How does a small protein hold on to a surface that mixes an open strand edge, greasy helical side chains and scattered charges? The strand offers backbone hydrogen bonds, the nonpolar groups need shelter from water, and the charges are costly to bury without partners. That is the problem posed by our target, a winged helix-turn-helix domain-containing protein from Halalkalirubrum salinum.

Here is the target sequence, possibly one domain of the protein: MASRPRSLADTGARDPDTATQQVFDALADTDSRLILGATETAMTAAEIAEACSIPLSTTYRKIDRLVETPLLEERTRFDADGDHCSEYVASVESLSIEFDTSGAAVELEMNGADSLAGLLGGPAAASAD

We start from this 84-residue minibinder: NSKITITLSQKFLKKLAKADKKEAKKFLLKLIDKYIKFLKKKAKELEKEYKKGNKSKFSPEEYKKLKKNVKKYEKIREKLLKNN

The predicted pose of the binder on its target:
Amino acid sequence: MASRPRSLADTGARDPDTATQQVFDALADTDSRLILGATETAMTAAEIAEACSIPLSTTYRKIDRLVETPLLEERTRFDADGDHCSEYVASVESLSIEFDTSGAAVELEMNGADSLAGLLGGPAAASAD
Amino acid sequence: NSKITITLSQKFLKKLAKADKKEAKKFLLKLIDKYIKFLKKKAKELEKEYKKGNKSKFSPEEYKKLKKNVKKYEKIREKLLKNN
Repeated sequence: MASRPRSLADTGARDPDTATQQVFDALADTDSRLILGATETAMTAAEIAEACSIPLSTTYRKIDRLVETPLLEERTRFDADGDHCSEYVASVESLSIEFDTSGAAVELEMNGADSLAGLLGGPAAASAD
Repeated sequence: NSKITITLSQKFLKKLAKADKKEAKKFLLKLIDKYIKFLKKKAKELEKEYKKGNKSKFSPEEYKKLKKNVKKYEKIREKLLKNN
């Protein structure tokens, strides 16, 4: 398997419960929810700011917090000139929080592909669509 | 079982993105309350087994972690309630 589920440990957090608190804080924040809802496809910070009507400086602050969580993924886009920029996407099929007596761990189920096929053809291939 | 899993689908995450602050807070409180309830239940199960004399099933460190986690998540809950 070339990729693995992302977890809160992958965000560099020392305490898994701190990383889980960051997820709850992000979901409680209106701007963060707008960003997550807009980034169904990869977008640059400028595109996010425009789409969400959030000032660019605020957008960068929210993105910095969100990428510390599994809710938002940062990707590098390369153009034809070899320049690159960061893009951000909330392209998870589901986010599972597994709680045990020691704390919480957040697991990510990636869409079957980074594509509409993954969104349209997920469990629907076996279920009553 | 020693675990509970709460799964948030992409469709639900999209609905949460469109929710107003009050609706989002209500949902998040439900998730936190579910986990606090789970932790408190496990702690009571350990207390009950200890009182019955089944001390081989009681780990003082596990019990301490349960109580610590209850306090931690109750603070997260309070923080969400104060964010009006």

Every structure and every effect on binding described here is computed, not measured.

The binder's strand pairs with the target's along Leu95, Ile97 and Phe99, and three binder helices cover the neighbouring surface. Each variant carries replacements chosen by a script and is compared with the reference, the best design so far.

We begin in the binder's strand with Leu8Met, which is expected to leave affinity about the same. Methionine keeps the backbone hydrogen bond and side-chain contact with target Leu95 and also reaches Ile97. Elsewhere, packing against target Phe24 and Asp17 loosens, perhaps cancelling the gain. Leucine stays.

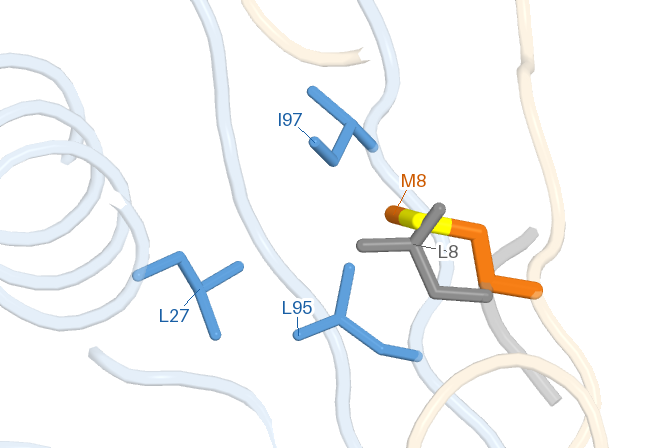
Leu8Met near target Leu27, Leu95 and Ile97, with the old side chain gray, the new one orange and target residues blue. Each close-up shows one of several predicted models, with close polar atoms joined by dashes; the text goes by what most predictions agree on, which may be fewer bonds.

Leu28Phe, in the second helix, is expected to reduce affinity. The leucine nestles against target Phe24, Leu27 and Ala28. The variant cannot be placed reliably, so we can only suspect that the ring is too bulky for this spot. We keep leucine.

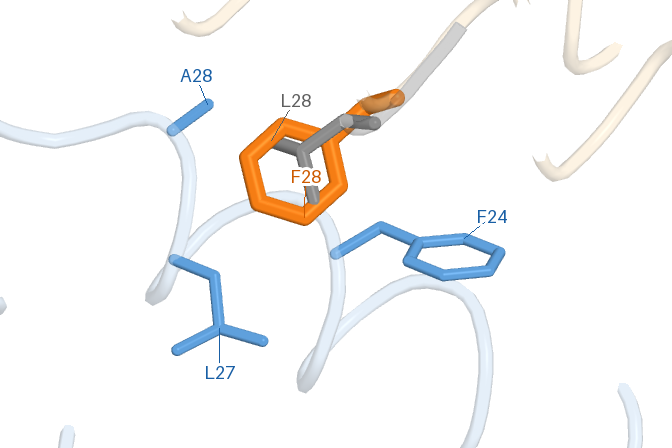
Leu28Phe beside target Phe24, Leu27 and Ala28.

In the third helix, Lys79Asn makes little difference to predicted affinity. Lysine forms a salt bridge with target Asp25, while asparagine finds no lasting partner. That bridge seems to contribute little, and the reference stands.

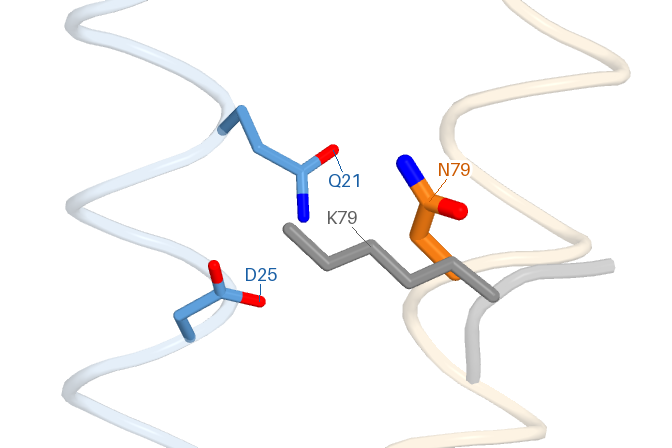
Lys79Asn with target Gln21 and Asp25.

Tyr73Trp, in the same helix, is expected to enhance affinity. Tyrosine lies against target Asp17 and hydrogen-bonds to it. Tryptophan does both and also reaches target Thr20, Phe24 and Ala104. The larger ring probably helps by burying more surface while still offering a hydrogen-bond donor. This variant becomes the reference.

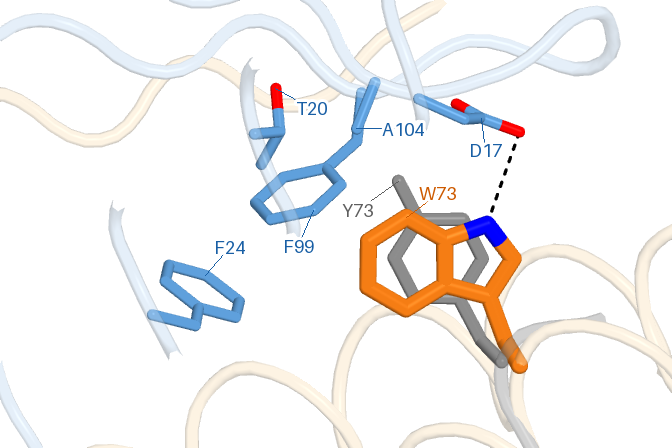
Tyr73Trp among target Asp17, Thr20, Phe24, Phe99 and Ala104.

With Phe38His, in the second helix, predicted affinity falls. Phenylalanine rests against target Asp100 and Thr101, whereas histidine only grazes Thr101. The smaller, more polar ring apparently covers the end of the target's strand less well, so phenylalanine remains.

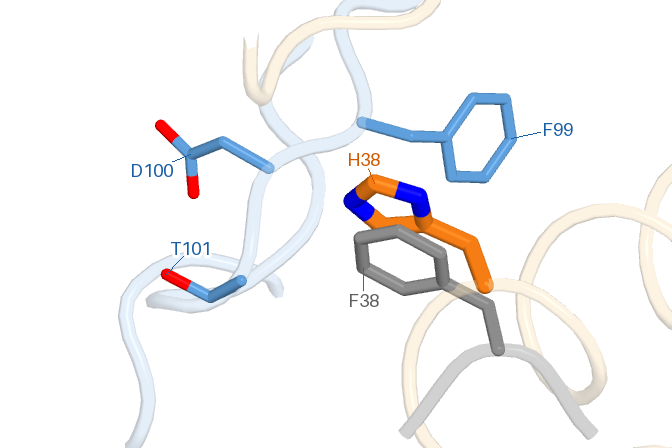
Phe38His near target Phe99, Asp100 and Thr101.

One turn away, Tyr35Lys is expected to reduce affinity sharply. Tyrosine contacts target Phe99, Asp100 and Gly103, hydrogen-bonding to the backbone of the latter two. There is no trustworthy structure for the variant, but a flexible, charged chain is plausibly a poor substitute for a flat ring tipped with a hydroxyl. We retain tyrosine.

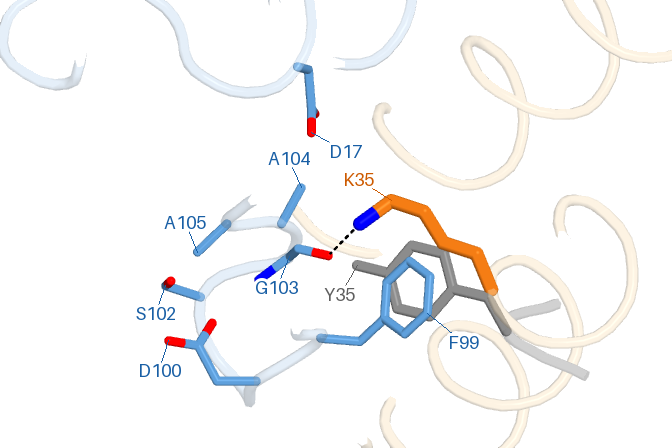
Tyr35Lys with target residues including Phe99, Asp100 and Gly103.

Moving to the first helix, Gln10Lys is expected to enhance affinity. Both residues lie against target Glu93 and share a backbone hydrogen bond with it. Lysine gives up a hydrogen bond to the backbone of target Val92 and gains a salt bridge with Glu93. Pairing the charges seems a worthwhile trade, and Lys10 joins Trp73 in the reference.

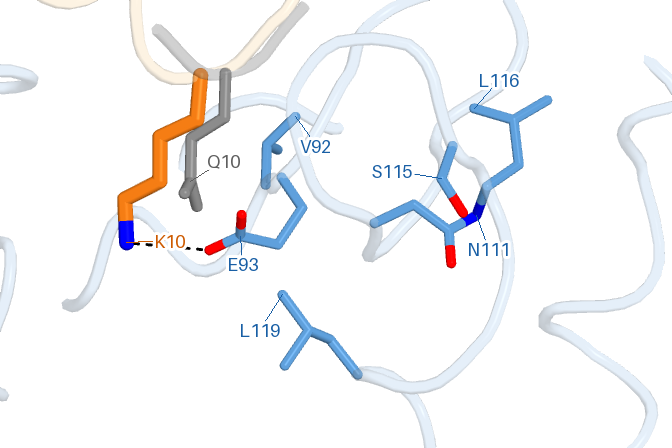
Gln10Lys with target residues including Val92 and Glu93.

Leu13Thr, further along that helix, lowers expected affinity and is dropped. Leucine only brushes target Val92 and Leu95, and threonine makes no consistent contact, although binder Lys79 regains its bridge to target Asp25. Such light contacts hardly explain the loss. Threonine's weaker preference for helices may contribute.

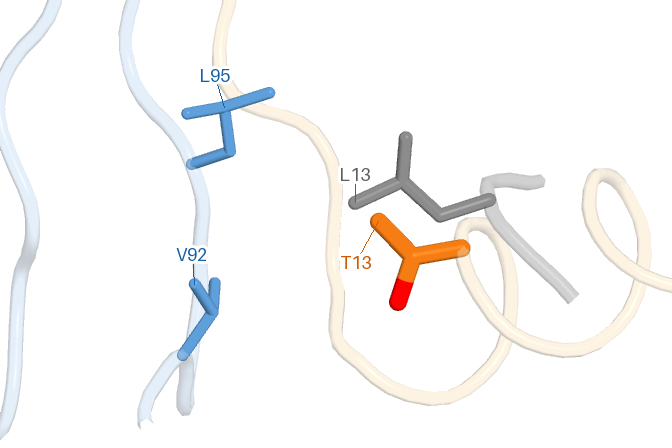
Leu13Thr beside target Val92 and Leu95.

Back in the third helix, Lys79Arg leaves predicted affinity essentially unchanged. Lysine in this reference just skims target Gln21 and Asp25. Arginine makes a salt bridge with Asp25, but the one between binder Lys10 and target Glu93 disappears. We stay with lysine.

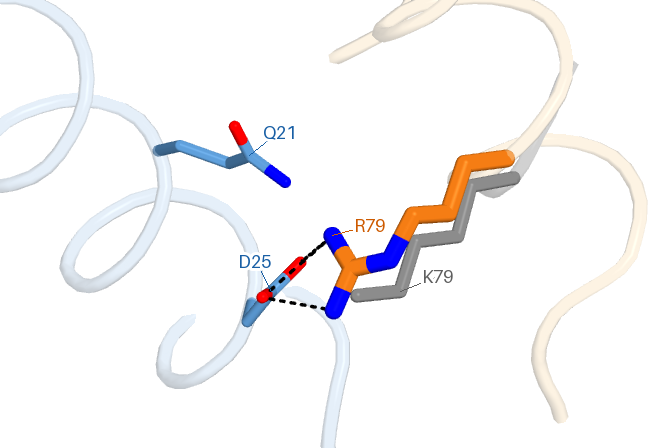
Lys79Arg near target Gln21 and Asp25.

For Ala24Tyr, in the second helix, we expect a large reduction in affinity. Alanine sits against target Arg33. Tyrosine instead contacts target Leu27 and Ala28 and hydrogen-bonds to the backbone of Phe24. Meanwhile, binder Leu16 loses target Leu27, and binder Leu28 loses both Leu27 and Ala28. The ring appears to win its contacts by displacing neighbours that fit better, so alanine stays.

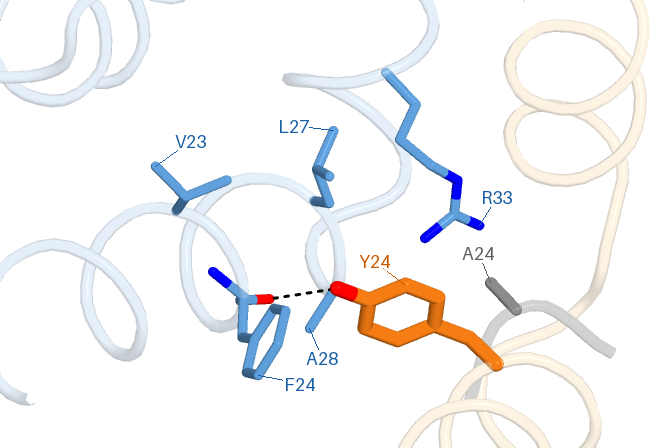
Ala24Tyr among target Val23, Phe24, Leu27, Ala28 and Arg33.

The next variant combines Ile6His, Ala17Leu and Lys65Gln, and it is expected to enhance affinity. In the strand, His6 keeps the backbone hydrogen bond with target Ile97 but loses isoleucine's contact with Phe99. In the first helix, Leu17 retains alanine's contact with target Arg33 and adds Leu36, while binder Leu16 loses its backbone hydrogen bond to Arg33. Position 65, in the third helix, has no stable target contact before or after. The added nonpolar contact is a tempting explanation, but no variant separates these replacements. All three enter the reference.

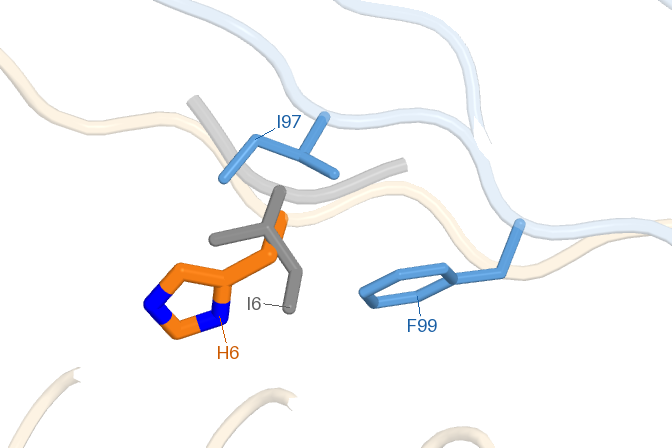
Ile6His beside target Ile97 and Phe99.

Ile76Leu, in the third helix, is expected to reduce affinity. Isoleucine leans on target Gln21. Leucine touches both Gln21 and Phe24, and binder Trp73 now reaches Gln21 too. These added contacts do not account for the outcome, and we keep isoleucine.

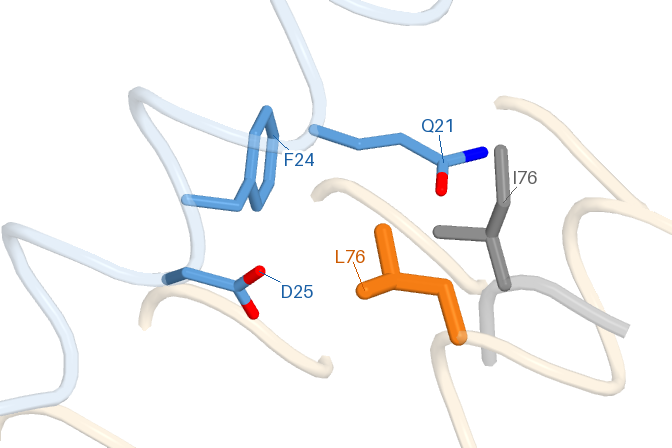
Ile76Leu with target Gln21, Phe24 and Asp25.

At the binder's amino terminus, Asn1Ser is about neutral for predicted affinity. Neither residue settles against the target, which fits the result. The reference is unchanged.

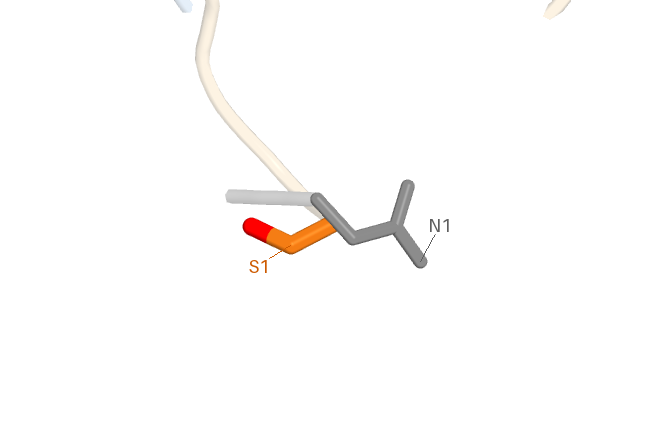
Asn1Ser, with no target residue near enough to draw.

Leu8Ile, in the strand, is expected to have little effect on affinity, and we leave it aside. Isoleucine preserves both the backbone hydrogen bond and the packing with target Leu95. Taken with the methionine variant, this suggests that several nonpolar side chains of similar size can serve here.

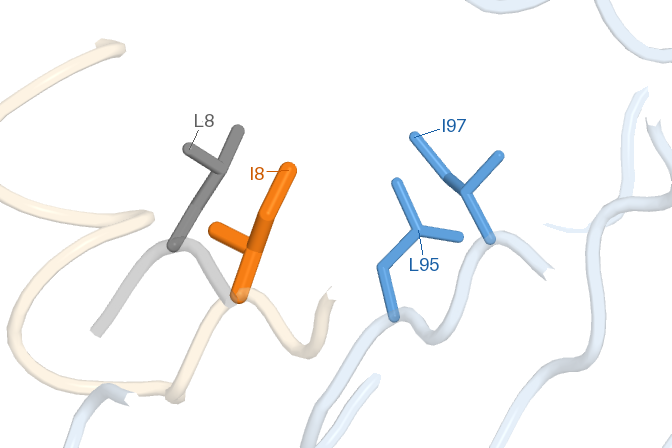
Leu8Ile near target Leu95 and Ile97.

With Ile4Leu, in the same strand, predicted affinity holds steady. Either isomer rests against target Phe99 and pairs with its backbone, so the position of the branch seems unimportant. Isoleucine remains.

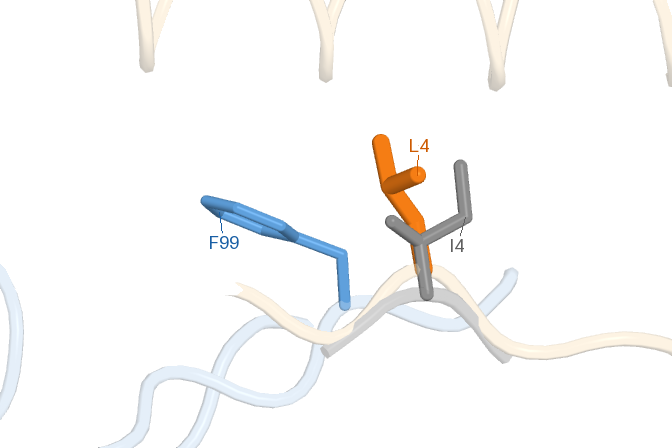
Ile4Leu beside target Phe99.

Lys79Arg comes up again in the current reference, with no appreciable change in expected affinity. This time both side chains make only glancing contact with target Gln21, consistent with a peripheral role for this part of the third helix. Lysine stays.

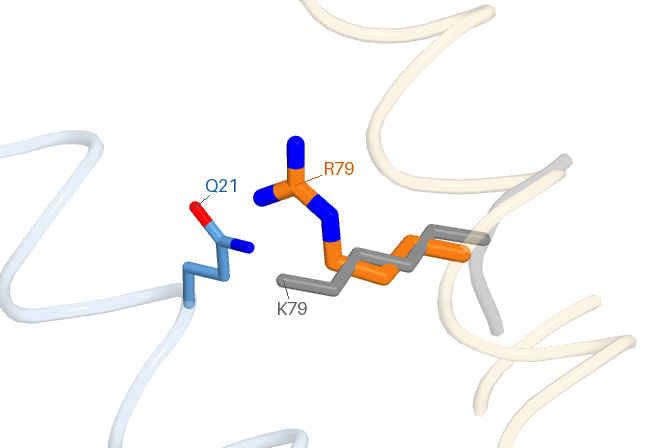
Lys79Arg with target Gln21.

The best design overall therefore carries Ile6His, Gln10Lys, Ala17Leu, Lys65Gln and Tyr73Trp. Its interface is modelled with confidence, and its predicted affinity is far higher than that of the starting design.

Here is its sequence: NSKITHTLSKKFLKKLLKADKKEAKKFLLKLIDKYIKFLKKKAKELEKEYKKGNKSKFSPEEYKQLKKNVKKWEKIREKLLKNN

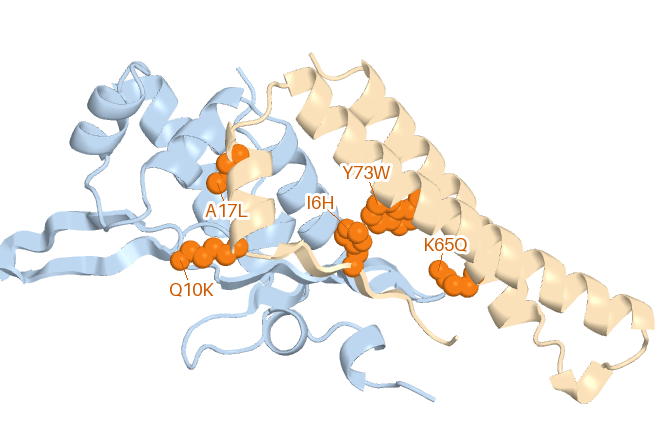
The whole final complex, with the target pale blue, the binder pale orange and side chains that differ from the start as orange spheres.

So what does this target want from a binder? The predictions favor a strand whose positions 4, 6 and 8 pair with the backbone of target Phe99, Ile97 and Leu95, with some freedom among nonpolar side chains at 4 and 8. They favor aromatic rings at three binder positions: Tyr35 for packing and hydrogen bonds where the target's strand ends, Phe38 over target Asp100 and Thr101, and Trp73 spanning target Asp17, Thr20, Phe24 and Ala104. Along the target surface from Phe24 to Arg33, they prefer a small residue at binder position 24 and leucine at 28. Lysine suits binder position 10, opposite target Glu93. Binder Leu13 and Ile76 are worth keeping for less obvious reasons, while His6, Leu17 and Gln65 are supported only as a set.

The predictions argue against bulky rings at binder positions 24 and 28, and against trading Leu13, Tyr35 or Phe38 for more polar residues. The replacements tried at positions 1 and 79 offer little. Above all, a new contact does not guarantee higher predicted affinity, especially when it displaces packing that is already in place.